# Antibody mutations at a mixed acidic and hydrophobic site on SpaK

The site on SpaK, a SPI-1 type III secretion system chaperone from Pantoea, poses a problem of mixed chemistry. Its largely helical surface sets acidic and basic side chains among nonpolar ones, so a binder must cover hydrophobic patches without stranding the neighbouring charges.

Target sequence: MDIDLAELVRQALLANGCDASVLGNFDSHSTISLEFNTLPDMLLSLHHDQVLIWMRLCEHHLPHIERCAPALITLLMEAAPFAITDQMQISEDDGYTVLKCLVKPAALQDVDAFSNALEAFYVSAEKFLEVLR

Starting antibody Fv: VH: EVQLQESGPSLVKPSQTLSLTCSVTGDSIGDAILSWIRKFPGNKLEYMGYIFFTTKTNYHPSLKSRISITRDTSKNQYYLQLNSVTTEDTATYYCASGSLDVWGAGTTVTVSS VL: DIVLTQSPATLSVTPGDSVSLSCRASQSVALYLHWYQQKSHESPRLLIKYAYLRASGIPSRFSGSGSGTDFTLSINSVETEDFGMYFCQQNLKWPYTFGGGTKLEIK

All structures and binding changes described here come from computational prediction, with no laboratory measurement. Numbering is sequential along each chain. Antibody residues are labelled heavy or light, and unlabelled residues belong to the target. Each round mutates the current lead, initially the starting Fv, and is compared with it.

## Round 1: heavy K56R and D101R

With heavy K56R and D101R, computed binding goes up, and the variant becomes the current lead. In CDR-H2, heavy Arg56 preserves the lysine's hydrogen bond to Asn116 and salt bridge to Glu119. In CDR-H3, heavy Asp101 only grazes Arg133, whereas arginine packs against it, despite their like charges, and pairs with Glu130. Light Lys49 also gains a salt bridge to Glu130. Better charge matching there is a plausible explanation, although neither mutation is tested alone.

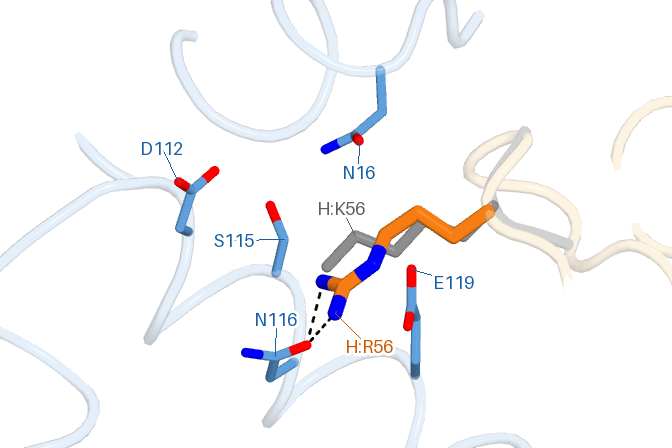
Heavy K56R near Asn116 and Glu119, with the old side chain gray, the new one orange and target residues blue. Throughout, dashed lines are the polar contacts of just the one model drawn; the description keeps to bonds found in a majority of the models.

## Round 2: heavy G30S and G98P

Heavy G30S and G98P leave the modelled interaction essentially unchanged, and neither is retained. Heavy Ser30 in CDR-H1 brushes Asn37, while heavy Pro98 in CDR-H3 meets Glu126 as faintly as glycine does. Heavy Ser99 gains a hydrogen bond to Tyr122, but heavy Arg101 loses its Glu130 salt bridge, and these changes may offset each other.

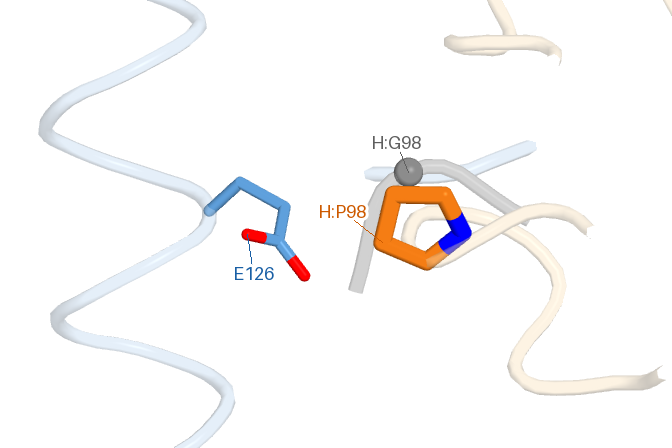
Heavy G98P beside target Glu126.

## Round 3: heavy F52H and G98K, light Y52E

The variant carrying heavy F52H, heavy G98K and light Y52E is far less likely to bind, by the model, and is discarded. Light Tyr52 in CDR-L2 packs against Pro70 and Ala71 and hydrogen-bonds to the nearby backbone. Glutamate keeps only a faint contact with Pro70, which makes it a likely contributor to the loss. Heavy His52 stays against Glu119 and heavy Lys98 reaches Val123, but light Lys49 loses its salt bridge.

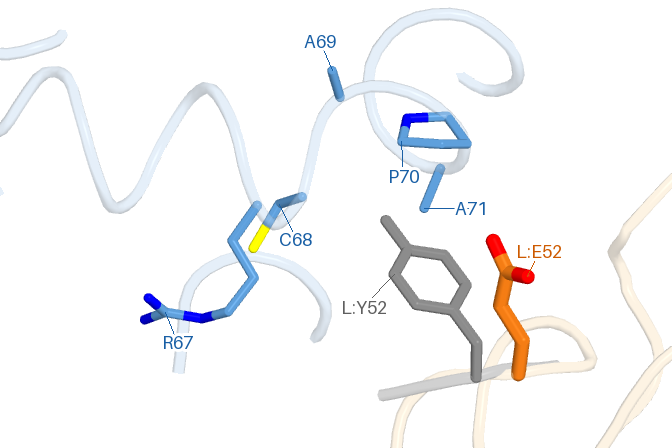
Light Y52E beside the target segment from Arg67 to Ala71.

## Round 4: heavy G30S, T54A and G98P

Computed binding holds steady with heavy G30S, T54A and G98P, so the current lead stands. Heavy Thr54 in CDR-H2 hydrogen-bonds to Glu119. Alanine gives this up, lies against Gly17 and forms a backbone-to-backbone hydrogen bond with Asn16. Since the other mutations are neutral together in round 2, the threonine hydroxyl appears dispensable.

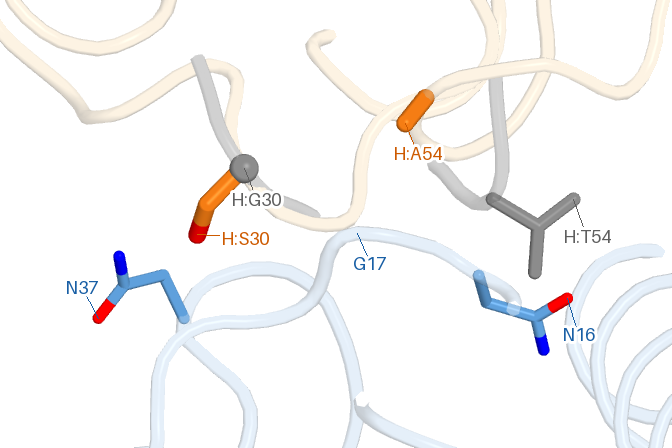
Heavy T54A and G30S near Asn16, Gly17 and Asn37, with the old binder superposed on the new pose.

## Round 5: heavy T54N, light L31V and K49D

Heavy T54N with light L31V and K49D makes the modelled interaction much weaker and is rejected. No reliable pose emerges, so only the former contacts can guide interpretation. Light Lys49, a framework residue, pairs with Glu130 and bonds to the backbone of Glu130 and Arg133; aspartate would put like charges together. Valine would also shorten light Leu31, which covers Pro70 and Thr74, and the effect of heavy Asn54 is unresolved.

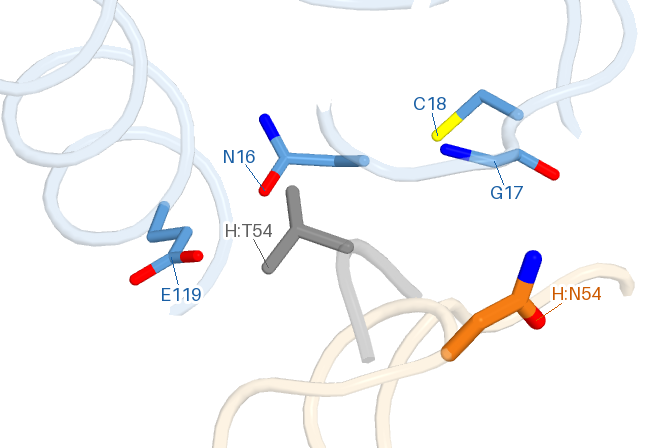
Heavy T54N near Asn16 and Glu119, with the variant superposed on the earlier design's pose.

## Round 6: heavy F52H and G98E, light Y50E

After heavy F52H, heavy G98E and light Y50E, computed binding falls sharply, and the current lead is kept. The model cannot place this variant with confidence. In the lead, light Tyr50 in CDR-L2 lies against Ala71, Glu130 and Val131, and heavy Gly98 is near Glu126. Both new glutamates would therefore face acidic residues, and one replaces a packing ring, which may explain the drop.

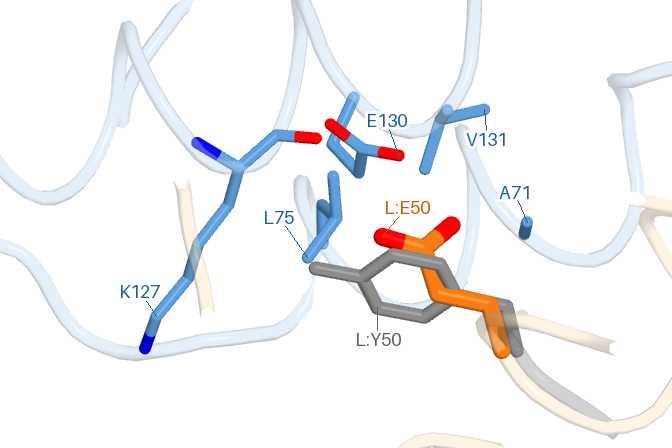
Light Y50E near Ala71, Glu130 and Val131, with the variant superposed on the earlier design's pose.

## Round 7: heavy A32I, light L53H and N91L

The model rates heavy A32I with light L53H and N91L as much less likely to bind, and the set is dropped. Again the pose is uncertain. Histidine may suit Val131 less well than light Leu53 does, and isoleucine may crowd Tyr122, which heavy Ala32 just reaches. Light Leu91 removes a polar group near Lys127. These possibilities cannot be separated.

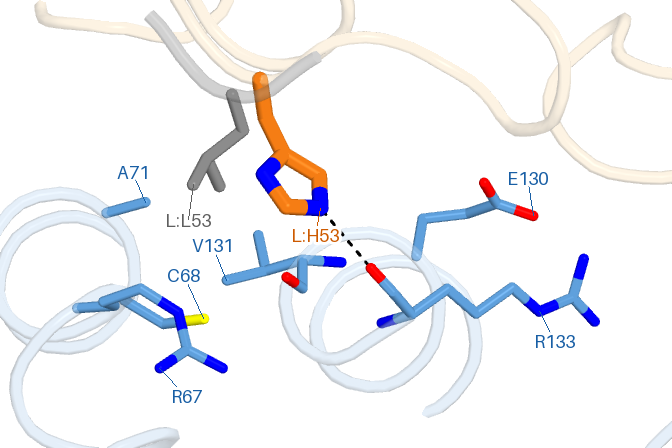
Light L53H near Cys68, Ala71 and Val131.

## Round 8: heavy F52Y and S99Y, light L31Y

Heavy F52Y, heavy S99Y and light L31Y weaken the modelled interaction and are not carried forward. Heavy Tyr52 reproduces the phenylalanine's packing, and heavy Tyr99 adds contact with Glu126 and Lys127. However, light Tyr31 in CDR-L1 keeps Pro70 while losing Thr74, and the light Lys49 salt bridge disappears. The larger side chains may disturb the existing fit.

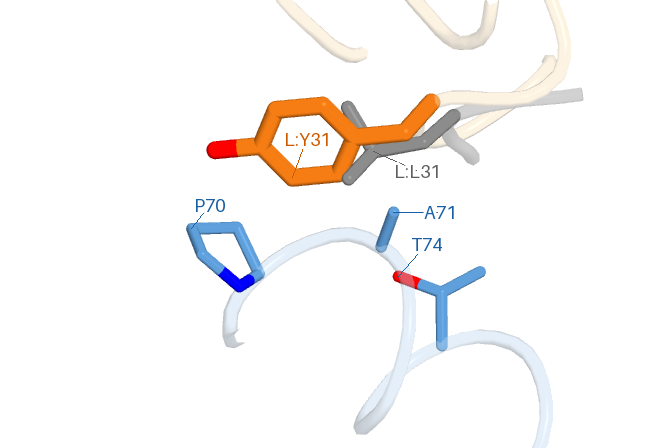
Light L31Y beside Pro70, Ala71 and Thr74.

## Round 9: heavy F53M and R101S

Heavy F53M and R101S make no appreciable difference to computed binding, and the lead remains. Heavy Phe53 in CDR-H2 packs against Cys18, Phe36 and Tyr122, of which methionine retains only Cys18. Heavy Ser101 forfeits the Glu130 salt bridge. Meanwhile, heavy Tyr50 bonds to Glu119 and heavy Phe52 meets Tyr122, which may compensate. Neither replaced side chain seems indispensable.

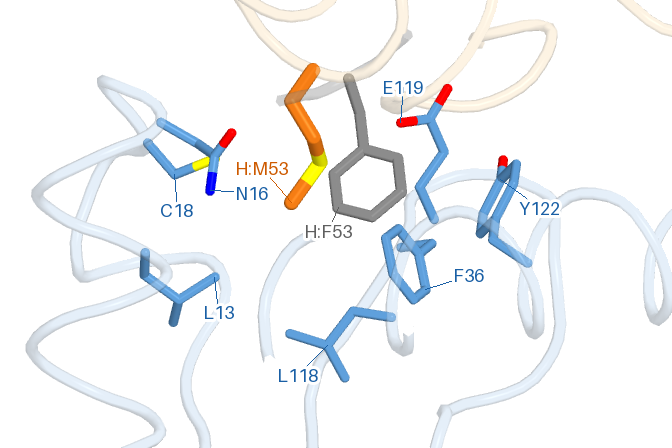
Heavy F53M near Cys18, Phe36 and Tyr122.

## Round 10: heavy D31S and R56Y, light K49S

The modelled interaction becomes far weaker with heavy D31S, heavy R56Y and light K49S, so all are discarded. Heavy Asp31 in CDR-H1 hydrogen-bonds to the Asn37–Thr38 loop, which serine hardly reaches. Heavy Tyr56 and light Ser49 still touch Glu119 and Glu130, respectively, but cannot form salt bridges. The combined loss of polar anchors probably accounts for the result.

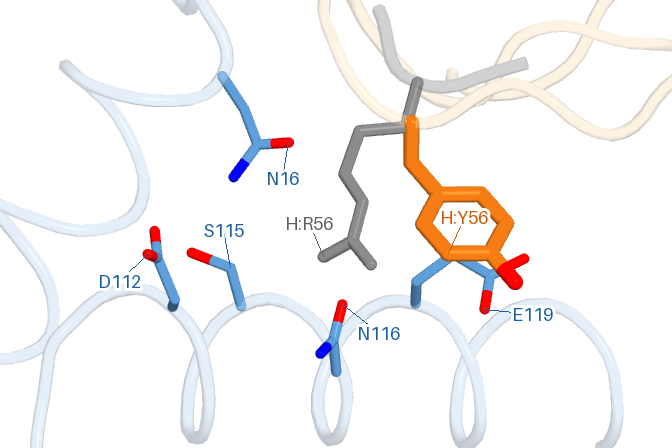
Heavy R56Y near Asp112, Asn116 and Glu119.

## Round 11: light L31Q, K49T and Y50H

Light L31Q, K49T and Y50H lower computed binding substantially and are not adopted. Light Gln31 only skims the Pro70–Thr74 patch that leucine covers. Light Thr49 hydrogen-bonds to Glu130 but lacks the lysine's charge and backbone bonds, and light His50 keeps Ala71 and Val131 while losing Glu130. The cost may be spread across these thinner contacts.

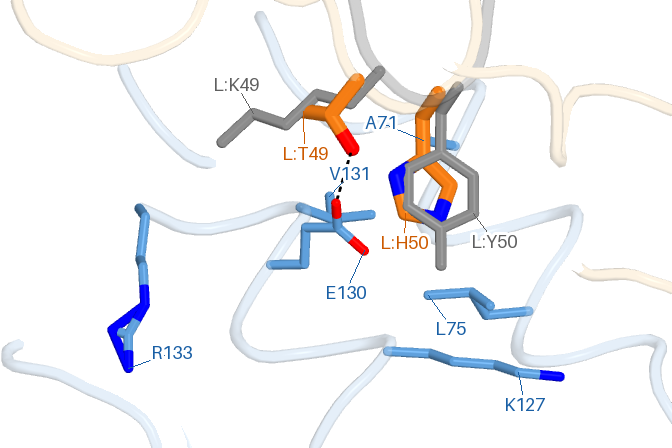
Light Y50H and K49T near Ala71, Glu130, Val131 and Arg133.

## Round 12: heavy D31E, light L53D

With heavy D31E and light L53D, the antibody is much less likely to bind, by the model, and the lead is unchanged. The pose shifts. Heavy Glu31 still hydrogen-bonds to Asn37 and Thr38 but loses the aspartate's close packing, while light Asp53 largely withdraws from Val131. Extra length at the loop and a charge at a nonpolar contact are both plausible causes.

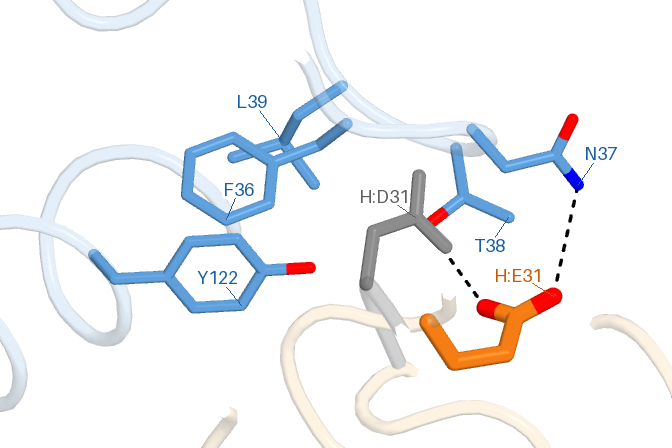
Heavy D31E beside Phe36, Asn37, Thr38 and Tyr122.

## Round 13: heavy I33K and R101T, light K49L

Computed binding drops steeply for heavy I33K, heavy R101T and light K49L, and the variant is set aside. Heavy Lys33 keeps the isoleucine's contact with Tyr122 and adds a salt bridge to Glu126, but neither heavy Thr101 nor light Leu49 can pair with Glu130. Because losing heavy Arg101 is tolerated in round 9, suspicion falls on light Lys49, though heavy I33K may contribute.

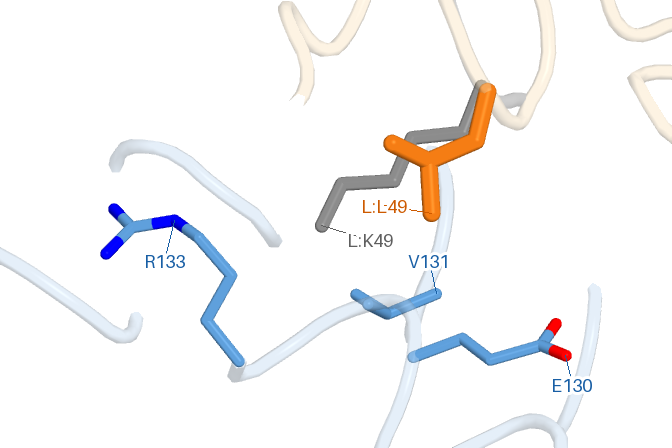
Light K49L beside Glu130, Val131 and Arg133.

## Round 14: heavy G30S, F53L and T54A

Heavy G30S, F53L and T54A strengthen the modelled interaction, and this variant becomes the current lead. Heavy Leu53 keeps Cys18 and trades Phe36 and Tyr122 for Asn16. Heavy Ala54 again bonds to the Asn16 backbone, while heavy Ser30 makes no persistent contact. Heavy Phe52 now packs against Leu118 and Tyr122, and heavy Tyr50 bonds to Glu119. Smaller side chains may let CDR-H2 seat better. Comparison with round 4 points toward leucine, but that variant also carries heavy G98P, so the credit is uncertain.

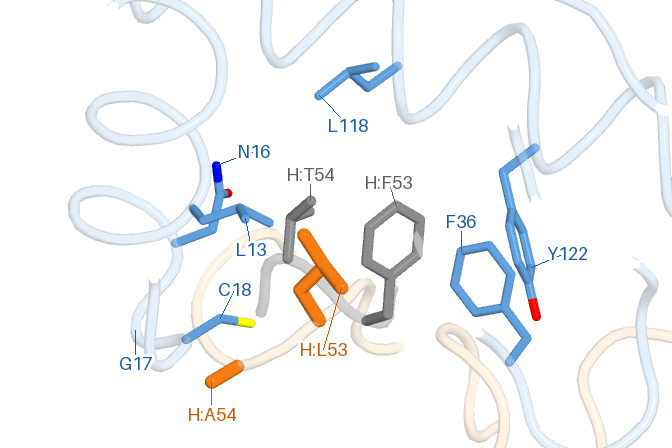
Heavy F53L and T54A near Asn16, Gly17, Cys18 and Tyr122.

## Round 15: heavy N58R, light Y32M and L92K

Adding heavy N58R, light Y32M and light L92K makes the antibody more likely to bind, by the model, and the variant takes over as the current lead. In CDR-L1, light Met32 loses the tyrosine's hydrogen bond to Glu78 but packs against Glu78 and Lys127 as well as Thr74 and Leu75. In CDR-L3, light Lys92 forms a salt bridge to Glu78 where leucine has no stable contact. Packing and charge pairing thus seem usefully divided between these residues. Heavy position 58 makes no steady contact before or after.

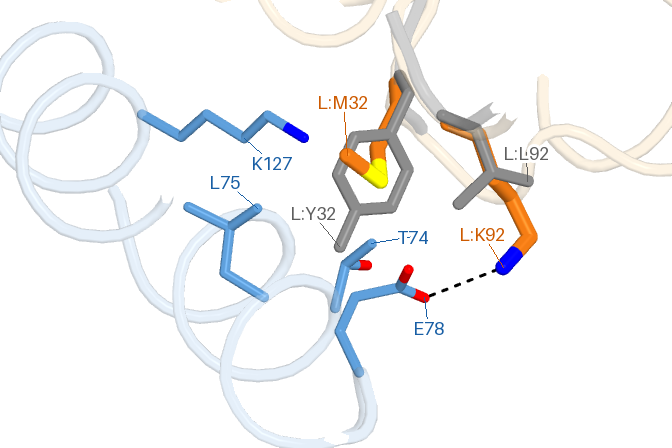
Light Y32M and L92K near Thr74, Leu75, Glu78 and Lys127.

## Round 16: heavy S28H and T55V, light M32R

Heavy S28H, heavy T55V and light M32R produce a much weaker modelled interaction and are rejected. Light Arg32 pairs with Glu78, but light Lys92 loses that partner, so one salt bridge merely replaces another, and the methionine's packing against Thr74 and Lys127 is lost. Heavy Val55 lacks the threonine's hydrogen bond to the Ala15 backbone, while heavy His28 stays against Asn37. Either loss could contribute.

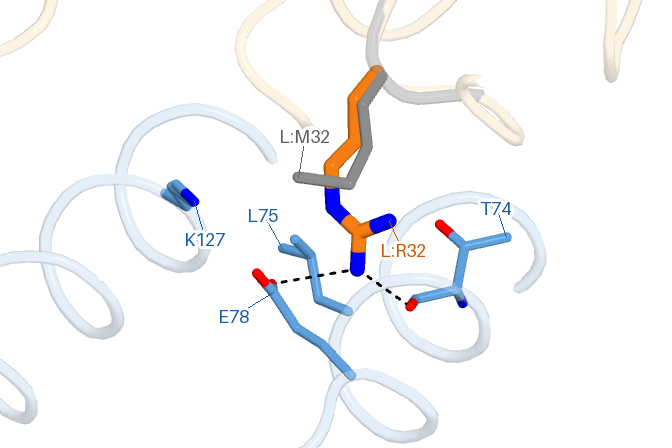
Light M32R near Thr74, Leu75, Glu78 and Lys127.

## Round 17: heavy F52Y and S99E

Computed binding goes down with heavy F52Y and S99E, and the lead is retained. Heavy Tyr52 loses the phenylalanine's contact with Leu118. Heavy Glu99 packs against Lys127 but also against Glu126 and Glu130, where repulsion is plausible. Both variants containing heavy F52Y fare worse, although both also alter heavy Ser99.

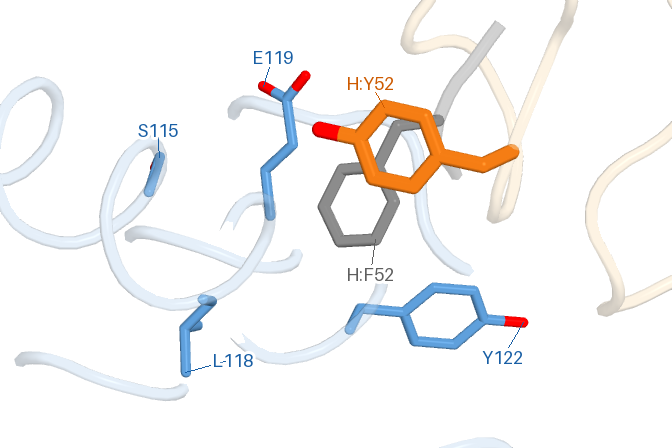
Heavy F52Y near Leu118, Glu119 and Tyr122.

## Final design and requirements of the site

The best design is that of round 15, with heavy G30S, F53L, T54A, K56R, N58R and D101R and light Y32M and L92K. Its modelled interface is confident, and its predicted binding is far stronger than that of the starting Fv.

Final sequence: VH: EVQLQESGPSLVKPSQTLSLTCSVTGDSISDAILSWIRKFPGNKLEYMGYIFLATRTRYHPSLKSRISITRDTSKNQYYLQLNSVTTEDTATYYCASGSLRVWGAGTTVTVSS VL: DIVLTQSPATLSVTPGDSVSLSCRASQSVALMLHWYQQKSHESPRLLIKYAYLRASGIPSRFSGSGSGTDFTLSINSVETEDFGMYFCQQNKKWPYTFGGGTKLEIK

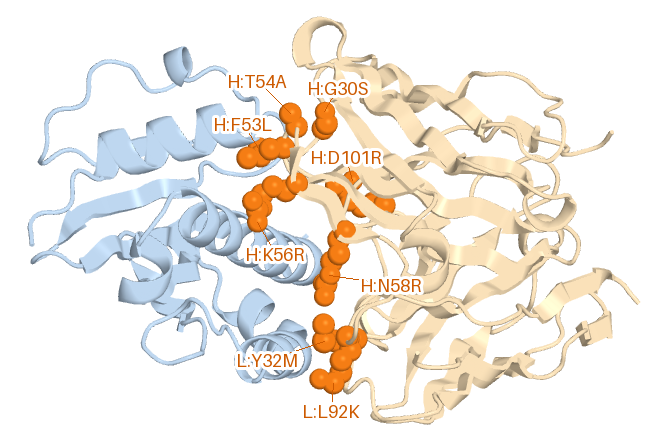
The final complex, with the target pale blue, the binder pale orange and side chains that differ from the start as orange spheres.

The predictions favor positive charges facing the target's acidic residues: heavy Arg56 at Asp112 and Glu119, light Lys92 at Glu78, and light Lys49 at Glu130, where heavy Arg101 appears more replaceable. Between these, they favor aromatic and nonpolar packing: heavy Phe52 against Leu118 and Tyr122, light Tyr50 and Tyr52 around Ala71, light Leu53 at Val131, and light Leu31 and Met32 along Pro70 to Leu75. The target's loops are matched by heavy Asp31 at Thr38 and by compact heavy Leu53, Ala54 and Thr55 along Ala15 to Cys18.

With the caution that every mutation is tested in combination, the predictions disfavor replacing light Lys49, adding acidic side chains near Glu126 and Glu130, making the light chain's packing residues more polar, and introducing a second positive charge that competes for Glu78.